# A nanobody against a four-helix bundle

The starting design is a nanobody that sits across the helices of a four-helix bundle protein from Chloroflexota, touching them with all three CDR loops. Every structure and outcome here is a model's prediction, not a measurement.

Target sequence: MLDDAKPIRGYKDLRVYQRSMDLLTPIHQLVLTFPEYEKFALADQMRRAARSVPTNTVEGYSRRSSAKDFKHFLGISMGSANEMVVHLEITHRLGYATYETCATFVEEYDAVGRQLHMLMARWRSDGRPPTSNIEHRASPQ

Starting nanobody: QVQLQESGGGLVQPGGSLRLSCAASGTDAFQYIPGWYRQAPGKERELVASITSGGSANYAESVEGRFTISRDNVKNTLYLQMNSLKPEDTAMYYCRDLATQSWGQGTQVTVSS

The predicted pose of the binder on its target:
């Protein structure tokens, strides 16, 4: 949940950035347990998709004076979060991890998706942060 | 090896509150995505809430806005504050980190009028 009193002074203040970065270590640990033949297949795909979420979020933030550009890159991050959900379904179906483990990660990437959706839906066309309960003071313009 | 002990369950009326605690002992407790799970009779165990190492929480839709997960790294303890309890919240509650291989005995929460 966003802290309503905390200003957004840079991309590190975005809740979705914080969450998606926090997920990198658990995901990298998970895929290390996969069969060796997955190292450059499913495991690599999952590492790439997990990293894509925060990196495209930051790319979009760098372009935030254009709401269209910001939302474009947030859309790419959304696609990568959805990709992770599918990869985790595959992980479970192939028996690489328990249902509970995969479900926990799926809930995390669903939360990432909701956070991205909120940013996309609420970012103002003039490049200012949202004015709602997830709203923080604008970055300098 | 991490050992987890749940406590704080009990009988409460609808609308009431309970605070569950999960004390951890051993190394590397709550290192990844620790969380609370629950299992009602005849149902599958489900995730209730989880929290990342950086403090980002996630909640099941059925408890969003009513439950709050938190952690105390000094006491090595995970908490679940449960407000506005409903009969549907009746279940055995368990804590777990993804690194933990087994489930504890849990703590029973019963919400009945």

Numbering is sequential along each chain, without an antibody scheme. In CDR1, Tyr32 and Ile33 lie against target Pro26 and nearby residues. CDR2 hydrogen-bonds to target Arg19, Asp22, Glu107 and Glu108, while Leu98 of CDR3 covers target Thr101, Thr104 and Phe105. Each variant makes replacements in the incumbent, the best nanobody so far.

## The loops around target Pro26 and Phe105

What happens with Y32H, S56A and R96A together?

The variant ranks lower than the start and has no reliable pose. Binder Ser56 and Arg96 only graze the target, whereas Tyr32 rests on target Thr25, Pro26 and Gln29. Shrinking that ring may cost packing, though its effect is not isolated.

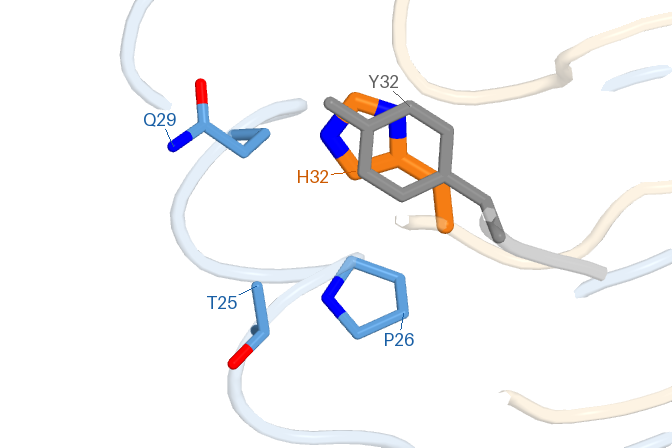
Y32H beside target Thr25, Pro26 and Gln29, with the old side chain gray, the new one orange and target residues blue. The close-ups each come from a single predicted structure, whose polar contacts are dashed; the text follows the consensus of the predictions, so the two can differ.

How do I33F, N58W and L98N fare?

They are strongly disfavored by the calculation, which cannot place the variant confidently. Binder Ile33 and Leu98 both touch target Phe105, so enlarging one and making the other polar could spoil a hydrophobic patch. Binder Asn58 also gives up the amide that bonds to target Glu107's backbone.

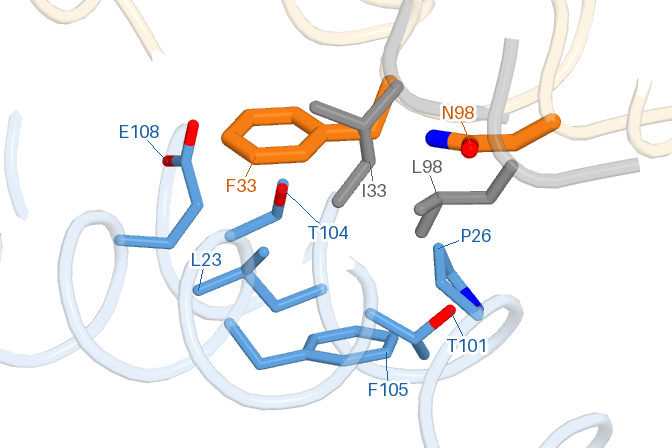
I33F and L98N laid onto the earlier pose, near target Pro26, Phe105 and Glu108.

What about S56T, N58L and L98Y?

These are expected to hurt, and the start remains the incumbent. No dependable pose emerges, but leucine cannot reproduce binder Asn58's side-chain hydrogen bond, and tyrosine may be too bulky beside target Phe105.

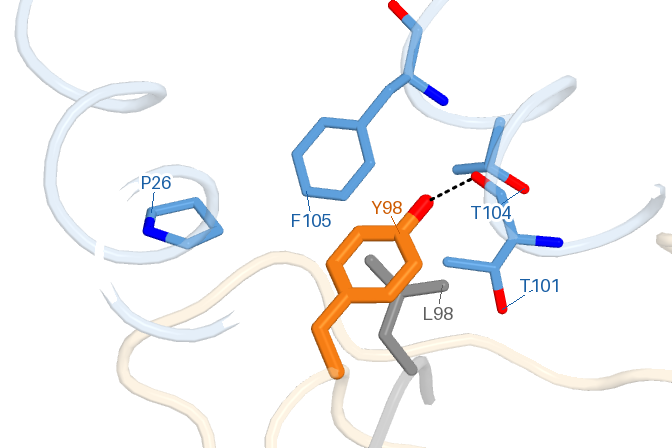
L98Y near target Thr101, Thr104 and Phe105.

## CDR2 and the target's arginines

What does S56E do alone?

It is predicted to stabilize the complex greatly, and the variant becomes the incumbent. Where serine only brushes the surface, glutamate forms a salt bridge and a backbone hydrogen bond with target Arg19, lies against Arg15 and hydrogen-bonds to Gln115. Complementary charge is the likely reason. The pose also shifts, moving binder Ile33 off target Pro26 and Phe105 and onto Asp22.

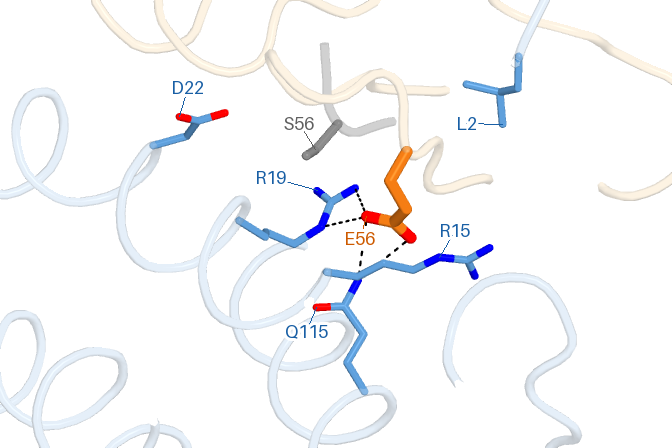
S56E with target Arg15, Arg19 and Gln115.

Next door, what is the effect of A57G?

The ranking is essentially unchanged, so alanine stays. Either residue makes only glancing contact with target Arg19, suggesting that the methyl group contributes little.

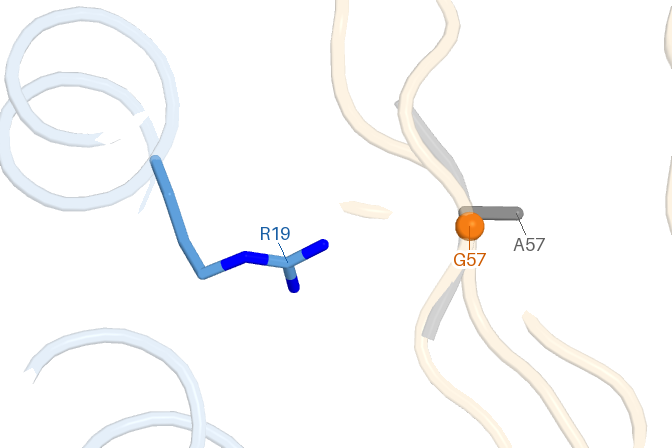
A57G beside target Arg19.

How does the combination P34V, G54D and E56D compare?

Its predicted effect is positive, and all three replacements carry forward. Binder Asp56 keeps glutamate's contacts and adds a salt bridge to target Arg15. Binder Asp54 settles against target Gln18, which glycine scarcely reaches, while binder Val34, like proline, has no consistent contact. The shorter acid may fit the arginine pair better, but the gain belongs to the set.

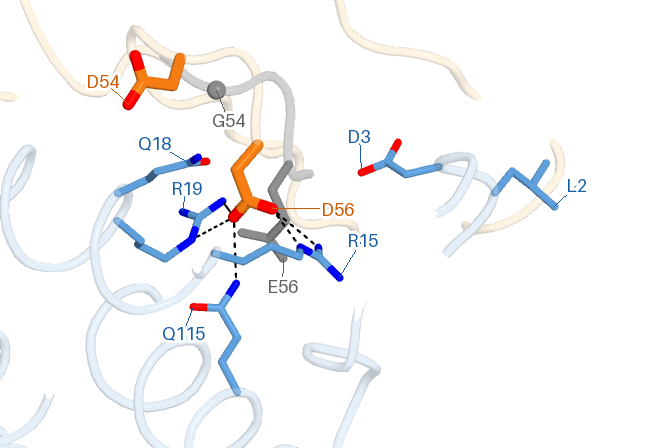
E56D and G54D near target Arg15, Gln18 and Arg19.

## CDR3 and the surrounding contacts

What follows from F30M, R96K and T100S?

This variant ranks higher and takes over as incumbent. Binder Arg96 hydrogen-bonds to target Thr101, whereas lysine bonds to and rests against target Thr104, perhaps a better fit for its slimmer tip. Binder position 30 still lacks steady contact, and position 100 still skims target Gln29. Framework packing rearranges too, with binder Trp103 meeting target Glu100.

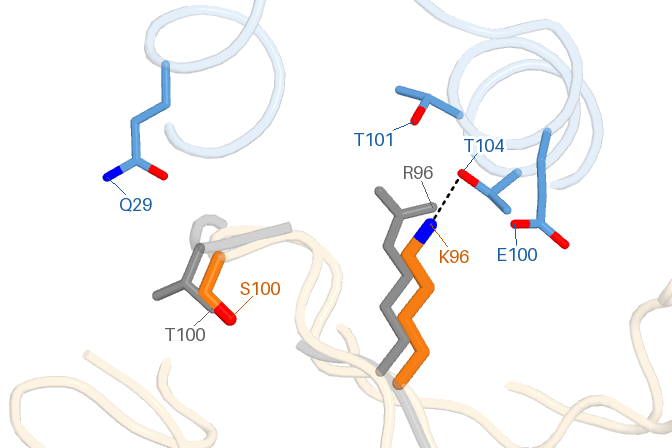
R96K and T100S with target Gln29, Thr101 and Thr104.

Where do I33Y, N58Q and K96Q lead?

They are predicted to destabilize the complex severely, leaving no trustworthy pose. Binder Ile33 fits among target Asp22, Leu23 and Glu108, where a ring may not. The glutamines could also disturb hydrogen bonds from binder Asn58 to target Arg114 and from binder Lys96 to target Thr104.

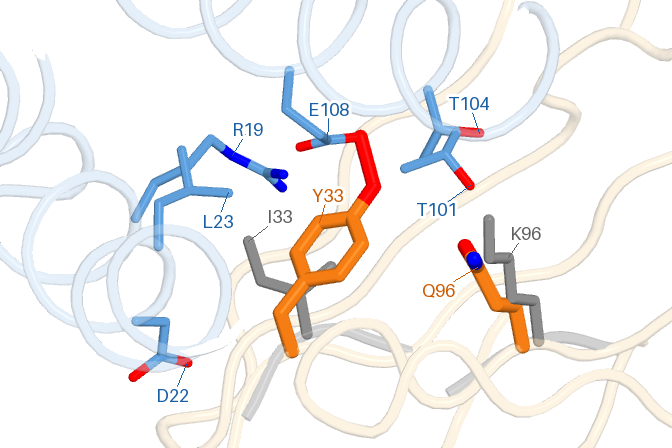
I33Y and K96Q near target Asp22, Leu23, Thr104 and Glu108.

Does L98M change the ranking?

Not appreciably, and leucine is retained. Methionine preserves the packing against target Pro26 and Phe105 and also reaches Thr104. The site seems to tolerate a flexible hydrophobic side chain of similar size.

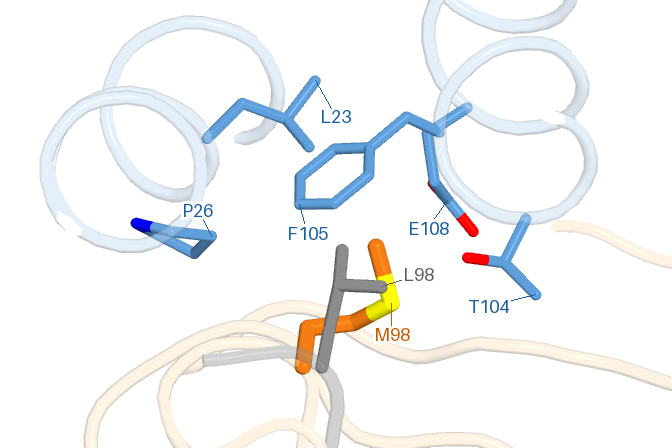
L98M with target Pro26, Thr104 and Phe105.

At the edge of CDR2, what does Y59W do?

Its predicted effect is neutral, so the incumbent stands. Tyrosine has no lasting contact, while tryptophan reaches Arg137 near the target's C-terminus. An added contact outside the main helical site need not improve a design.

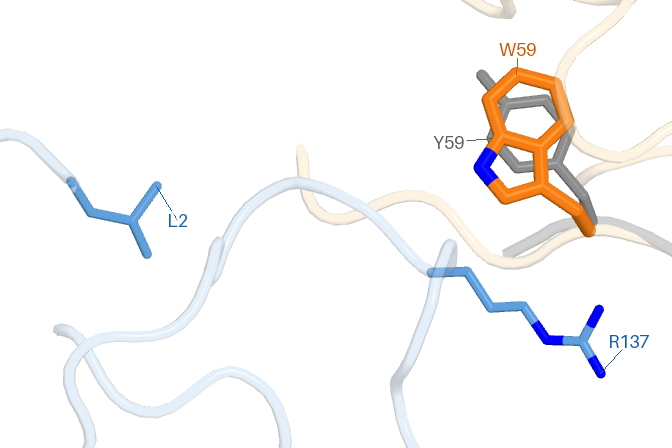
Y59W with target Leu2 and Arg137.

## Around target Asp22 and Thr104

How do Y32L, S53T and D56Q perform?

The calculation heavily disfavors them and finds no convincing pose. Glutamine lacks the charge that pairs binder Asp56 with target Arg15 and Arg19, and leucine cannot supply binder Tyr32's hydrogen bond to target Thr25. Threonine's extra methyl might also disturb binder Ser53's bonds to target Asp22.

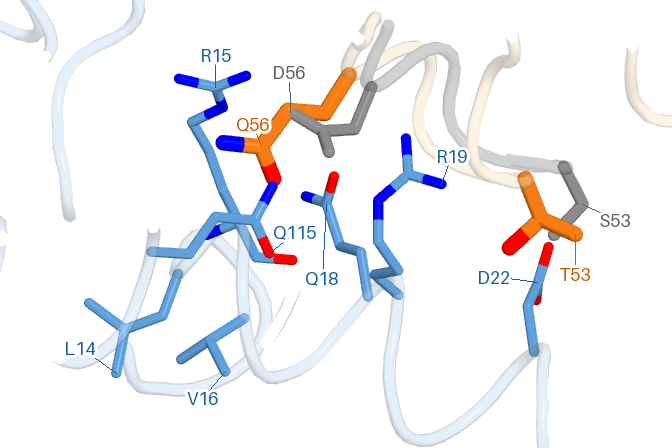
D56Q and S53T laid onto the earlier pose, near target Arg15, Arg19 and Asp22.

What is expected of T52K, N58Y and L98V?

They are expected to hurt badly, and the variant's placement is uncertain. Binder Thr52 lies against target Arg19 and Asp22, so lysine would bring bulk and positive charge near an arginine. Tyrosine might crowd target Ala111 and Arg114, and valine may fall short of Phe105.

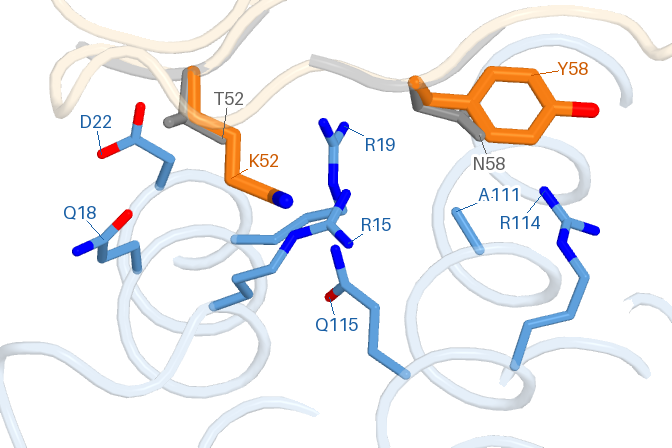
T52K and N58Y laid onto the earlier pose, near target Arg19, Asp22, Ala111 and Arg114.

Suppose the replacements are D28G, M30F and K96R: what then?

The variant ranks lower. Binder positions 28 and 30 have no steady contact before or after. Arginine loses lysine's hydrogen bond and packing with target Thr104, and binder Gln101 loses its bond to target Thr101. This supports lysine at position 96 without isolating it, since position 30 again changes alongside.

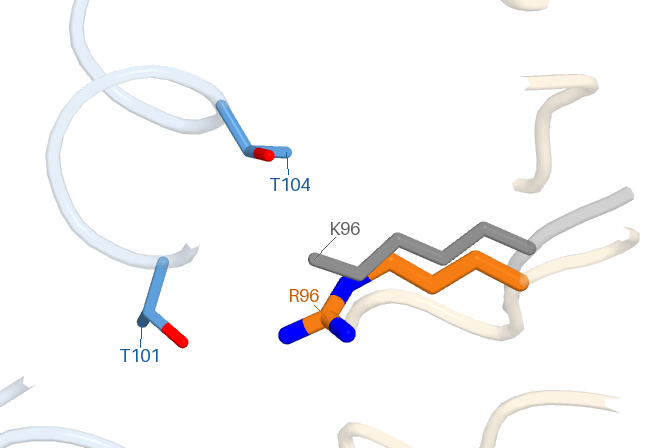
K96R beside target Thr101 and Thr104.

What comes of Y32D, D54R and Y59D?

The predicted effect is negative. Binder Asp32 gives up tyrosine's contacts with target Thr25 and Pro26 and sits close to target Asp22, where like charges probably repel. Binder Arg54 still touches target Gln18, and binder position 59 remains without steady contact, so the contacts explain little at those two sites.

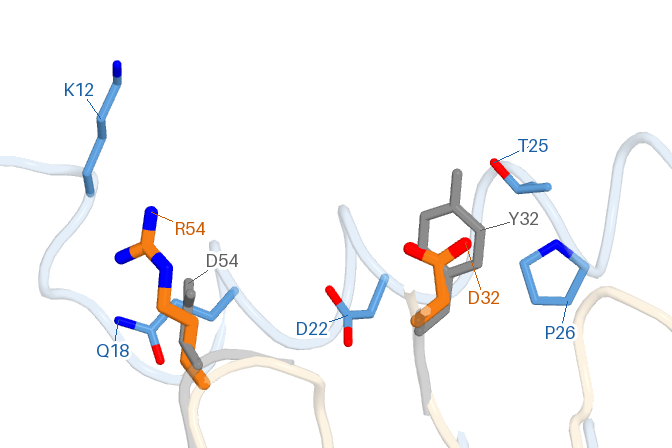
Y32D and D54R with target Gln18, Asp22, Thr25 and Pro26.

How does a variant with I33W, S53N and A57V rank?

It ranks far lower, with no credible pose. Each replacement enlarges a binder residue close to the target: Ile33 against target Leu23, Ser53 bonded to target Asp22, and Ala57 in a backbone hydrogen bond with target Arg15. Crowding is a plausible cause.

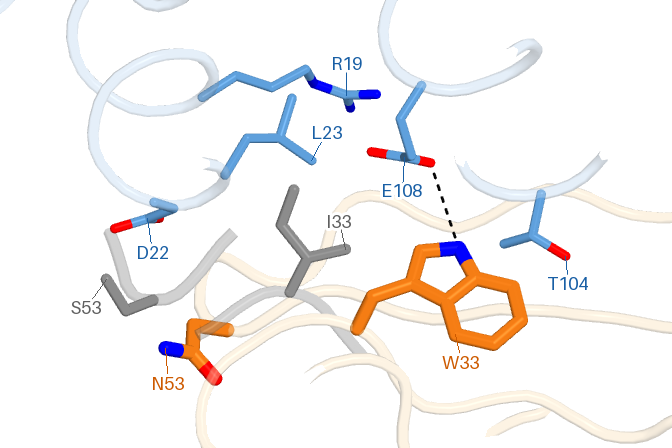
I33W and S53N near target Asp22, Leu23 and Glu108.

And what of S50T, S53A and Y59H?

They are disfavored by the calculation. Binder Thr50 keeps serine's bonds to target Arg19 and Glu108, and binder His59 makes no steady contact. Binder Ala53 retains the backbone bond to target Asp22 but loses the side-chain one. That loss may contribute, as may those of the hydrogen bond from binder Tyr32 to target Thr25 and the salt bridge from binder Arg45 to target Glu100.

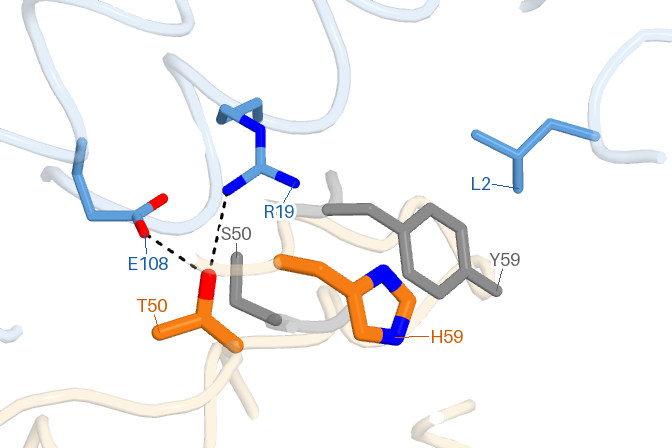
S50T and Y59H with target Leu2, Arg19 and Glu108.

## The whole interface

The best design carries F30M, P34V, G54D, S56D, R96K and T100S. It ranks far higher than the start, and its interface is predicted with confidence.

Final nanobody: QVQLQESGGGLVQPGGSLRLSCAASGTDAMQYIVGWYRQAPGKERELVASITSDGDANYAESVEGRFTISRDNVKNTLYLQMNSLKPEDTAMYYCKDLASQSWGQGTQVTVSS

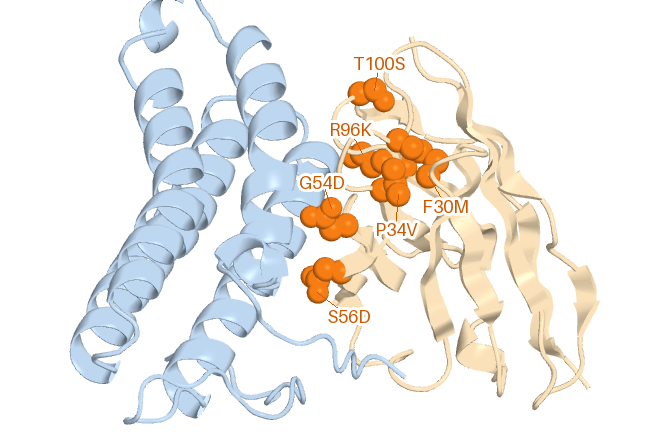
The final complex, with the target pale blue, the binder pale orange and side chains that differ from the start as orange spheres.

Above all, the predictions favor an acid at binder position 56, facing target Arg15 and Arg19. Glutamate there is the only gain traced to a single replacement, and aspartate forms salt bridges with both arginines. Nearby, the favored binder keeps compact polar residues: Ser50, Thr52 and Ser53 around target Arg19, Asp22 and Glu108, and Asn58 at target Arg114.

Elsewhere on the binder, the predictions favor Tyr32 over target Thr25 and Pro26, aliphatic Ile33 beside target Leu23, Lys96 at target Thr104, and leucine or methionine at 98 against target Phe105. On the less direct evidence of combined replacements, they argue against aromatic bulk at binder positions 33 and 58, an acid at 32, lysine at 52, and losing either the hydroxyl at 53 or the charge at 56.